# Substitutions in a nanobody against the Synaptopodin-2 PDZ domain

The starting design was a 126-residue nanobody modelled with its CDR3 lying along a groove in the PDZ domain of rat Synaptopodin-2.

Target: FICISMTGGAPWGFRLQGGKEEKQPLQVAKIRSQSKASDSGLCVGDEVVSINGNPCADLTYPEVIKLMESITDSLHLLIKRPT

Starting design: EVQLVESGGGVVQPGGSLRLSCAASGFTINRALMYWYRQAAGIERELIASINSEGTIYYVDSVKGRFTISRDNSENTMYLQMNSLRAEDTGLYYCAKLSLVVDRNGIIDFDTGVVWGQGTLVTVSS

The predicted pose of the binder on its target:
């Protein structure tokens, strides 16, 4: 597992795909160059395991959005990176 | 349809006070994550304060104790009370709303989901 940290608030500069509704892990689909996400070391294909200490595997899309809307300054992702 | 209009900027001496307003339309302000950002000349926009739907407030260290974020749900308006102003507080102040969506392809976008106002200029000079 790798811990990725971003500060300074939204926009963070990345997109996720998959999730509970798709019966797939949440994975990074896109990272905008010269963004907070790009500067953090986050990579396309990283599986997001938790967001600010909140496990993501059982979160629906509305629950992921609600969690992200609670996060003001600092975003901390726990990710798995494929070997 | 979602619109944010800032007002209350002006010229003030160091140590002075201003109150900024952000009038919102197209949504209910107390159900959204709202931000104040500022932009000084030659610098990127900096998050300075935020308030979420649960009332949780964040301030950047440089404004803690001097600035107070609040909202008035009956007027659908967010405020930033700025006290003890300093020359380094000079800049264009924006309110912003987080609008996160899942698109029709199941993509959750954390890149383009911020709606901005036009900004109100604050100048602190002696």
């Amino acid at each position: 597992f790798i811990c990725i940290s971003m500060t300074g608030g939204a926009p963070w500069g990345f997109r996720l795909q998959g999730g509970k509704e798709e019966k797939q892990p949440l994975q990074v689909a896109k990272i905008r160059s010269q963004s907070k996400a790009s500067d953090s070391g986050l990579c396309v294909g990283d599986e997001v395991v938790s967001i600010n200490g909140n496990p993501c595997a059982d979160l629906t899309y509305p629950e992921v959005i609600k969690l992200m809307e609670s996060i003001t300054d600092s975003l901390h992702l726990l990710i798995k990176r494929p070997t | 349809e979602v619109q944010l209009v800032e007002s209350g900027g002006g010229v003030v001496q160091p140590g002075g006070s201003l109150r900024l307003s952000c009038a919102a339309s197209g949504f209910t302000i107390n159900r959204a994550l709202m931000y104040w950002y500022r932009q000084a000349a030659g610098i990127e926009r900096e998050l300075i304060a935020s308030i979420n739907s649960e009332g949780t407030i964040y301030y950047v260290d440089s404004v803690k104790g001097r600035f107070t974020i609040s909202r008035d749900n009956s007027e659908n308006t967010m405020y930033l009370q700025m006290n003890s102003l300093r020359a380094e507080d000079t800049g264009l102040y924006y309110c912003a709303k987080l609008s996160l969506v899942v698109d029709r392809n199941g993509i959750i976008d954390f890149d383009t989901g911020v709606v901005w106002g036009q900004g109100t200029l604050v100048t602190v000079s002696s």

All structures and binding outcomes here were computed, and none was checked by experiment. Numbering is sequential along each chain and follows no antibody scheme.

Binder I108 and F110 made backbone hydrogen bonds along the target's W12–L16 segment, while binder D109 and D111 formed salt bridges with target R15 and R32. The binder's L33, L98, L100 and V102 lay against the helix spanning target Y61 to E69. CDR2 and the framework met the target loops around A10 and T72.

Each design was compared with its parent, the best design up to that point. All substitutions were in the binder.

## N52K and L100K

With N52K in CDR2 and L100K in CDR3, the target was predicted to be held far more weakly. N52 had only grazed target E69 and S70, whereas L100 had rested on I65 and M68. No reliable pose emerged. A charge on that hydrophobic patch seems the likelier cause, although neither lysine was tested alone.

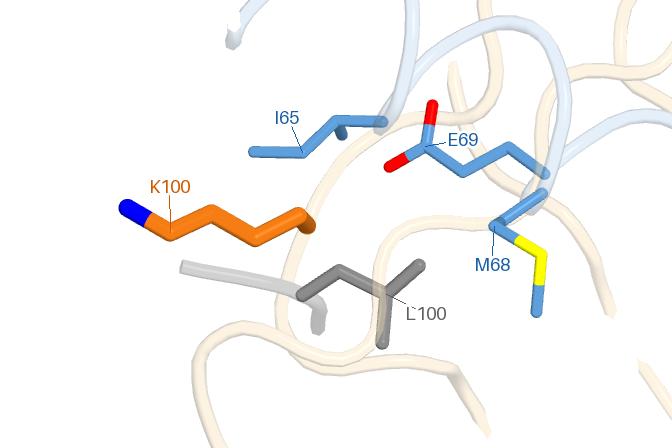
L100K overlaid on the parent's pose near target I65, M68 and E69, with the old side chain gray, the new one orange and target residues blue. Here and below, any dashes link polar atoms that lie close in one sampled model; only those that persist from model to model count as bonds in the text.

## F110L

Predicted binding after F110L in CDR3 was far better than the parent's. Leucine kept the backbone bonds to target W12, G13 and F14 and the packing against F14, L16 and M68. Elsewhere, binder L33 reached target T72, and binder Y35 and Y37 gained hydrogen bonds to the backbone of target A10 and G8. The smaller side chain may have let the whole nanobody seat more closely. F110L was carried forward.

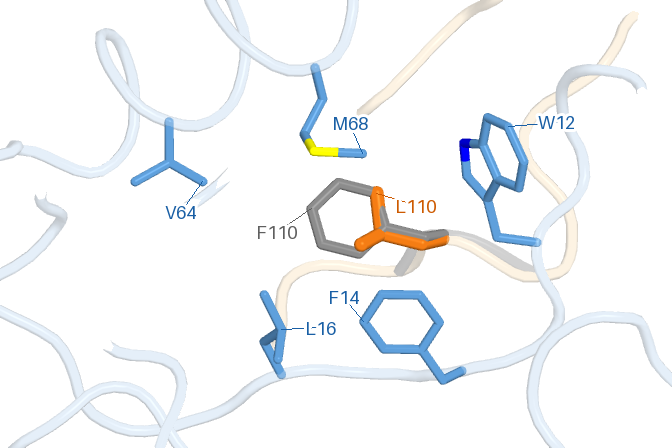
F110L among target W12, F14, L16, V64 and M68.

## L100I

For the L100I variant, modelled binding improved. Isoleucine still covered target I65 and M68 but gave up the parent's contact with E69. New hydrogen bonds ran from the backbones of binder G106 and D111 to target Y61 and F14, so the β-branched residue perhaps settled CDR3 in the groove. This design became the parent.

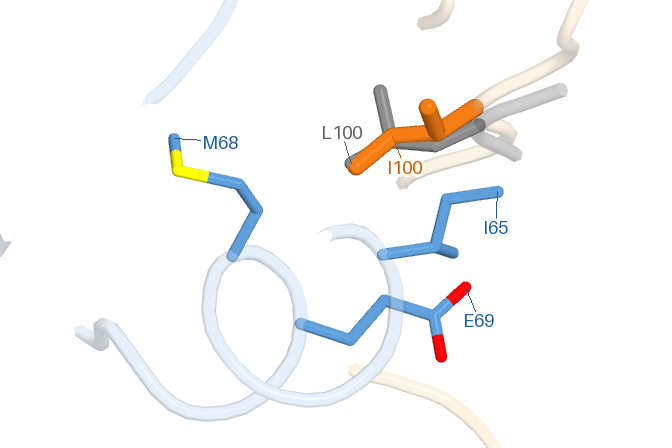
L100I beside target I65, M68 and E69.

## D111E and G113S

With D111E and G113S in CDR3, the target was expected to be held more tightly. D111 had formed a salt bridge only with target R32, but the longer glutamate also reached R15 and K30. S113 brushed target A10 and P11, where glycine had made no lasting contact. Better reach across the basic patch is a plausible explanation, though the pair was not separated. Both were kept.

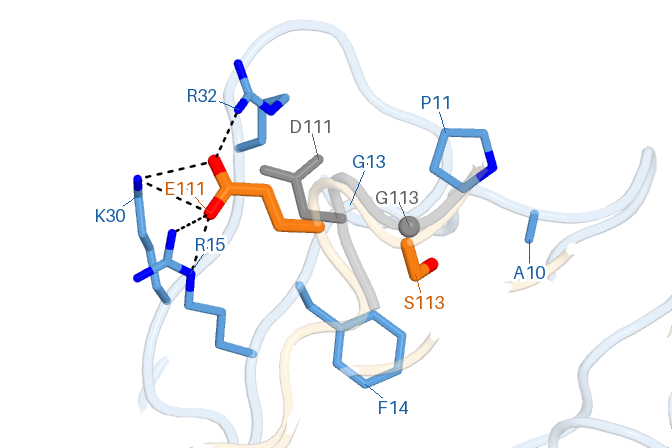
D111E and G113S with target A10, P11, R15, K30 and R32.

## N30S

Computed binding after N30S in CDR1 was on par with the parent's. Neither asparagine nor serine touched the target consistently, which probably explains the indifference. The parent kept N30.

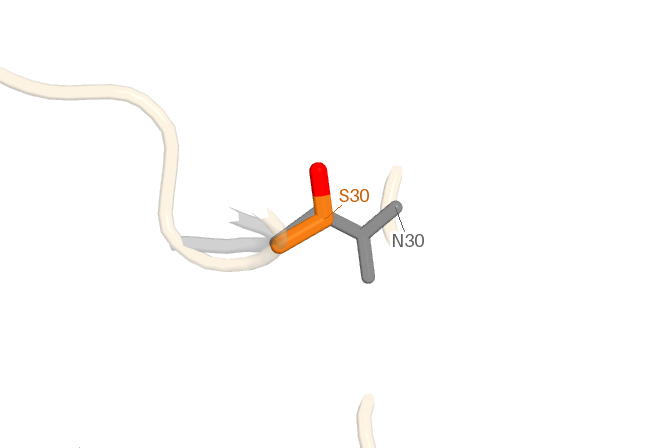
N30S, with no target residue close enough to be drawn.

## I100L and N105R

For the variant with I100L and N105R in CDR3, predicted binding deteriorated sharply. Leucine still met target I65 and M68, while arginine lost the faint contact N105 had with target E22. Binder I107 and I108 also lost packing against target Q17 and L16. Leucine had already fared worse at 100, but the arginine's share of the damage remained unknown.

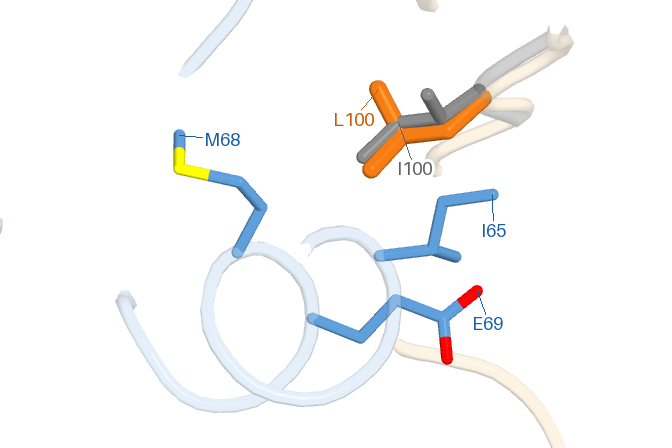
I100L beside target I65, M68 and E69.

## L33V

With L33V in CDR1, the target was predicted to be held more weakly. Leucine had spanned target E69 and T72, and the shorter valine reached only E69. The hydrogen bonds from binder Y35 and Y37 to target A10 and G8 went too, suggesting that L33 helped position this face of the nanobody.

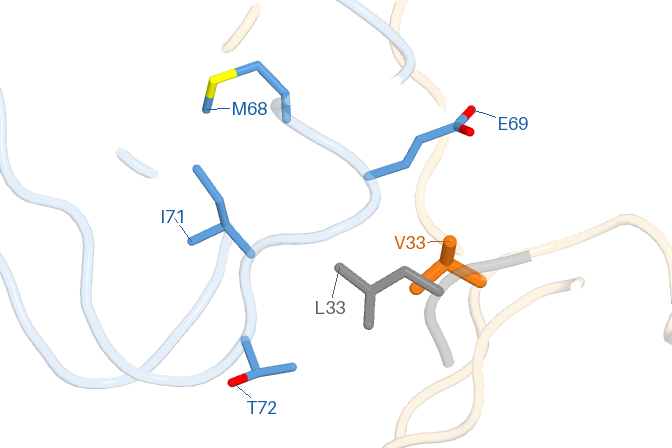
L33V near target M68, E69, I71 and T72.

## L33N and Y58F

Modelled binding after L33N in CDR1 and Y58F in CDR2 was far worse than the parent's. The polar asparagine lost target T72 and scarcely reached E69, and the same bonds to A10 and G8 disappeared. F58 kept target D73 and added T72. The resemblance to L33V points toward position 33 without clearing Y58F.

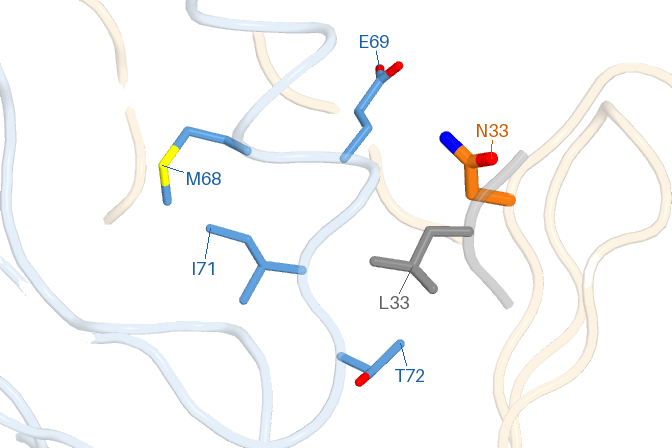
L33N near target M68, E69, I71 and T72.

## T56Q

For T56Q in CDR2, predicted binding was essentially unchanged. Threonine had leaned on target T72, whereas glutamine only skimmed S70 and T72. That packing apparently mattered little, and the substitution was not kept.

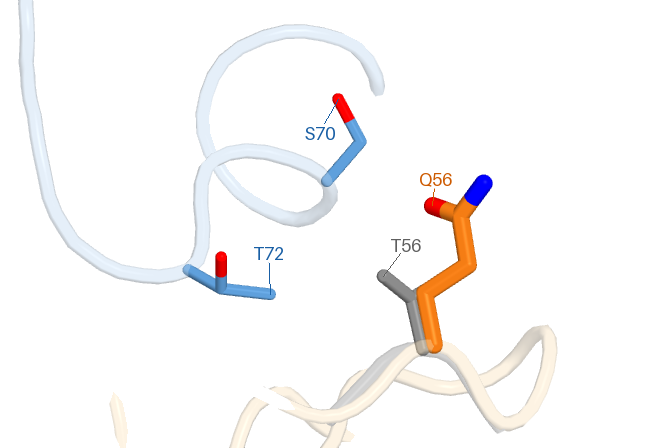
T56Q beside target S70 and T72.

## D109A

With D109A in CDR3, the target was expected to be held far more weakly. Alanine removed the carboxylate that had paired with target R15, and the nanobody could no longer be placed with confidence. The salt bridge therefore looked like an important anchor.

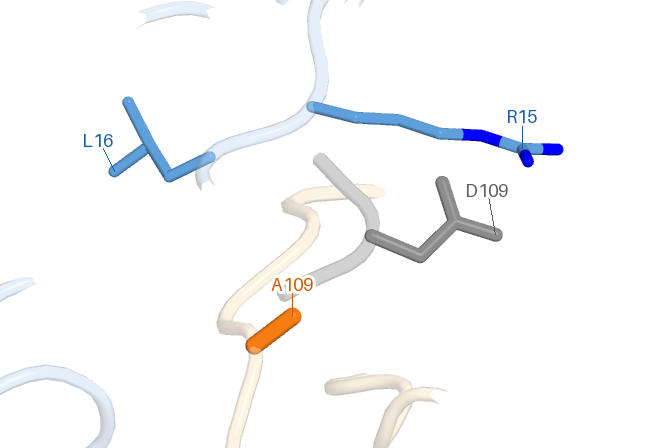
D109A overlaid on the parent's pose near target R15 and L16.

## Y58R

Computed binding after Y58R in CDR2 was far worse than the parent's. Tyrosine had lain against target D73. Despite its complementary charge, arginine left that aspartate and hydrogen-bonded to T72. Binder S50 lost its own bond to T72, and binder Y35 lost hold of target A10, so the new contact seemingly disturbed more useful ones.

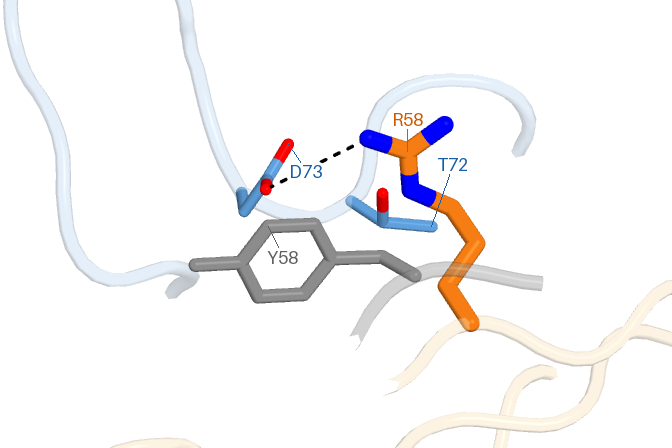
Y58R beside target T72 and D73.

## D109R and L110V

For the variant with D109R and L110V in CDR3, predicted binding fell steeply. No dependable pose was found. Arginine would put a like charge opposite target R15, and valine may be too short for the pocket of target F14, L16 and M68. Given D109A, losing the acid could have sufficed, leaving valine's effect unresolved.

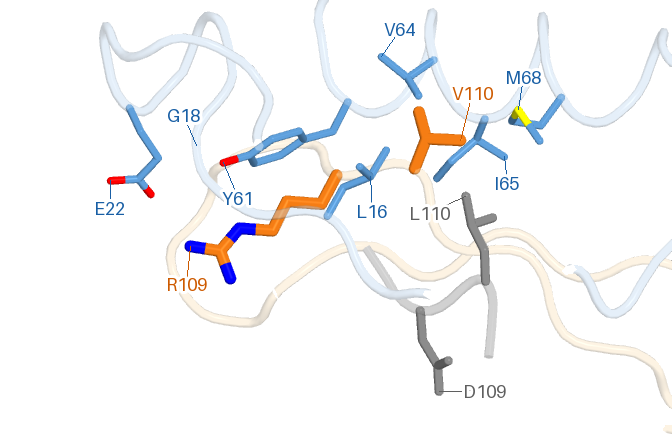
L110V and D109R overlaid on the parent's pose, with target residues including L16, Y61, V64 and M68.

## I107T and T112N

With I107T and T112N in CDR3, the target was predicted to be held more tightly. I107 had packed against target R15 and Q17, which threonine only brushed, and the light contact at 112 shifted from target R32 to R15. Meanwhile binder D103 gained a salt bridge to R15, binder D109 packed against it, and binder G106 regained a backbone bond to target Y61. A smaller, more polar neighbour may have let the acids gather around R15, but neither substitution can be credited alone. Both were carried forward.

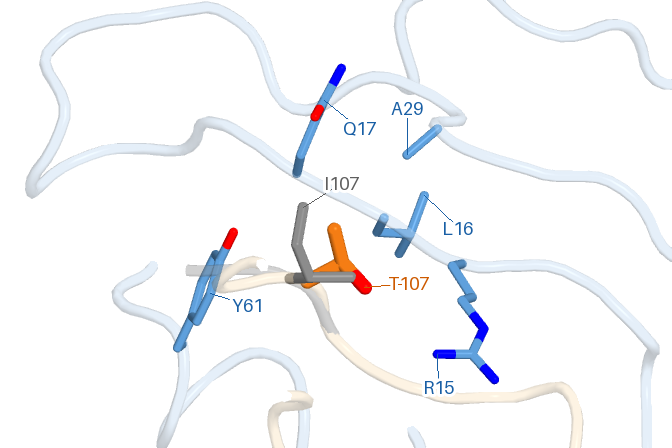
I107T among target R15, L16, Q17, A29 and Y61.

## R31D and V102P

Modelled binding after R31D in CDR1 and V102P in CDR3 was far worse than the parent's. Position 31 made no stable contact either way, while proline lost valine's packing against target Y61. Binder L110 also lost target L16, and binder E111 its salt bridge to R32. Proline may have distorted CDR3, although the charge reversal could have contributed.

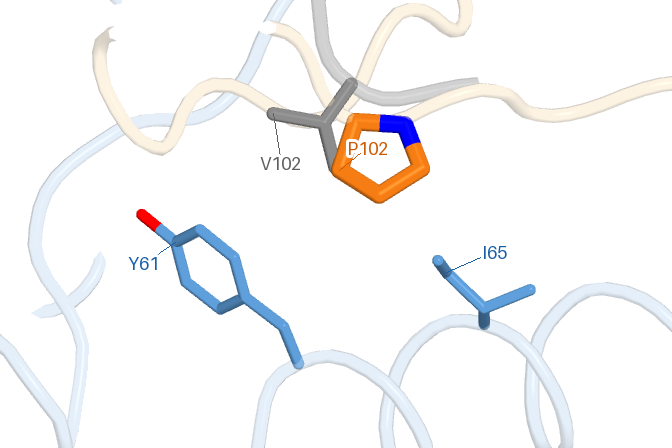
V102P near target Y61 and I65.

## S113V

For S113V in CDR3, predicted binding deteriorated greatly. Serine had hardly touched target A10 and P11. Valine packed against P11, and binder I108 gained target I65. These contacts do not explain the loss.

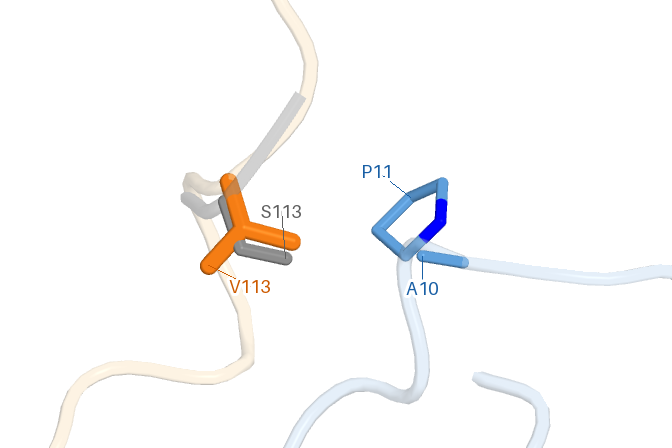
S113V beside target A10 and P11.

## D103N

With D103N in CDR3, the target was expected to be held more weakly. The salt bridge to target R15 became a glancing contact, and some contacts with target T72 and A10 lapsed. Since asparagine is nearly the same size as aspartate, the charge was probably what mattered.

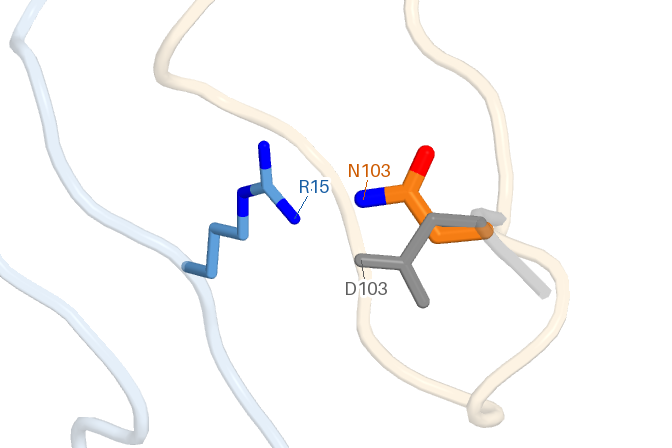
D103N beside target R15.

## L33F and I108L

Computed binding after L33F in CDR1 and I108L in CDR3 was far worse than the parent's. L108 kept isoleucine's contacts and added packing against target L16 and I65. F33 held target E69 but lost T72, and contacts with target G8 and A10 fell away. This echoed the other replacements of L33 and suggests a poor fit there, though I108L was never tested alone.

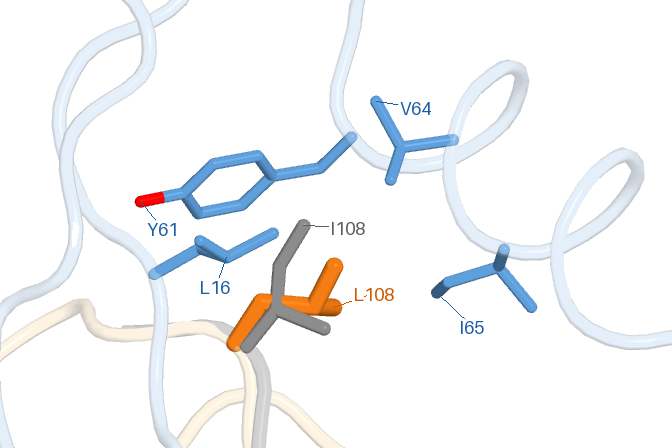
I108L among target L16, Y61, V64 and I65.

## The best design and what the target favors

The best design carried L100I, I107T, F110L, D111E, T112N and G113S. It had a confidently modelled interface and was predicted to bind far better than the starting design.

Final design: EVQLVESGGGVVQPGGSLRLSCAASGFTINRALMYWYRQAAGIERELIASINSEGTIYYVDSVKGRFTISRDNSENTMYLQMNSLRAEDTGLYYCAKLSIVVDRNGTIDLENSVVWGQGTLVTVSS

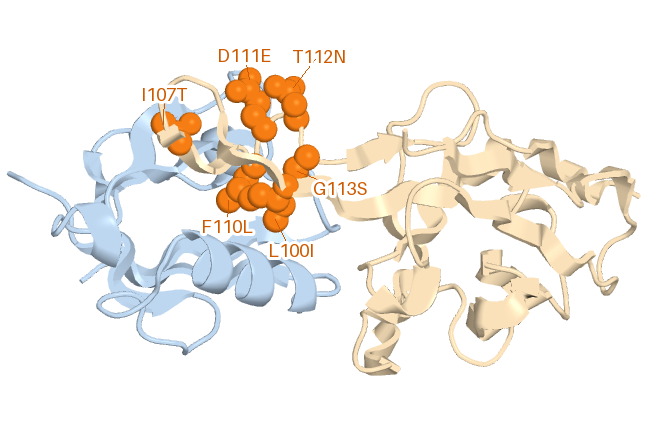
The final complex, with the target pale blue, the binder pale orange and side chains that differ from the start as orange spheres.

The predictions favor a CDR3 whose backbone pairs with the target strand through binder positions 108, 110 and 111, with well-fitted aliphatic side chains facing the groove and helix. Leucine was preferred to phenylalanine at 110, and isoleucine to leucine at 100. The target's basic patch favors acids: aspartates at binder 103 and 109 for R15, and probably glutamate at 111 to span R15, K30 and R32. Outside the groove, the models favor keeping binder L33 against target E69 and T72, binder Y58 against D73, and binder Y35 and Y37 on the G8–A10 loop.

They argue against neutralizing the acids at binder 103 or 109, replacing L33, or placing arginine at 58 or valine at 113. Lysine at 100 and proline at 102 are also suspect, although each was tried only in a pair. An added local contact was a poor guide to predicted binding when it came at the expense of the rest of the interface.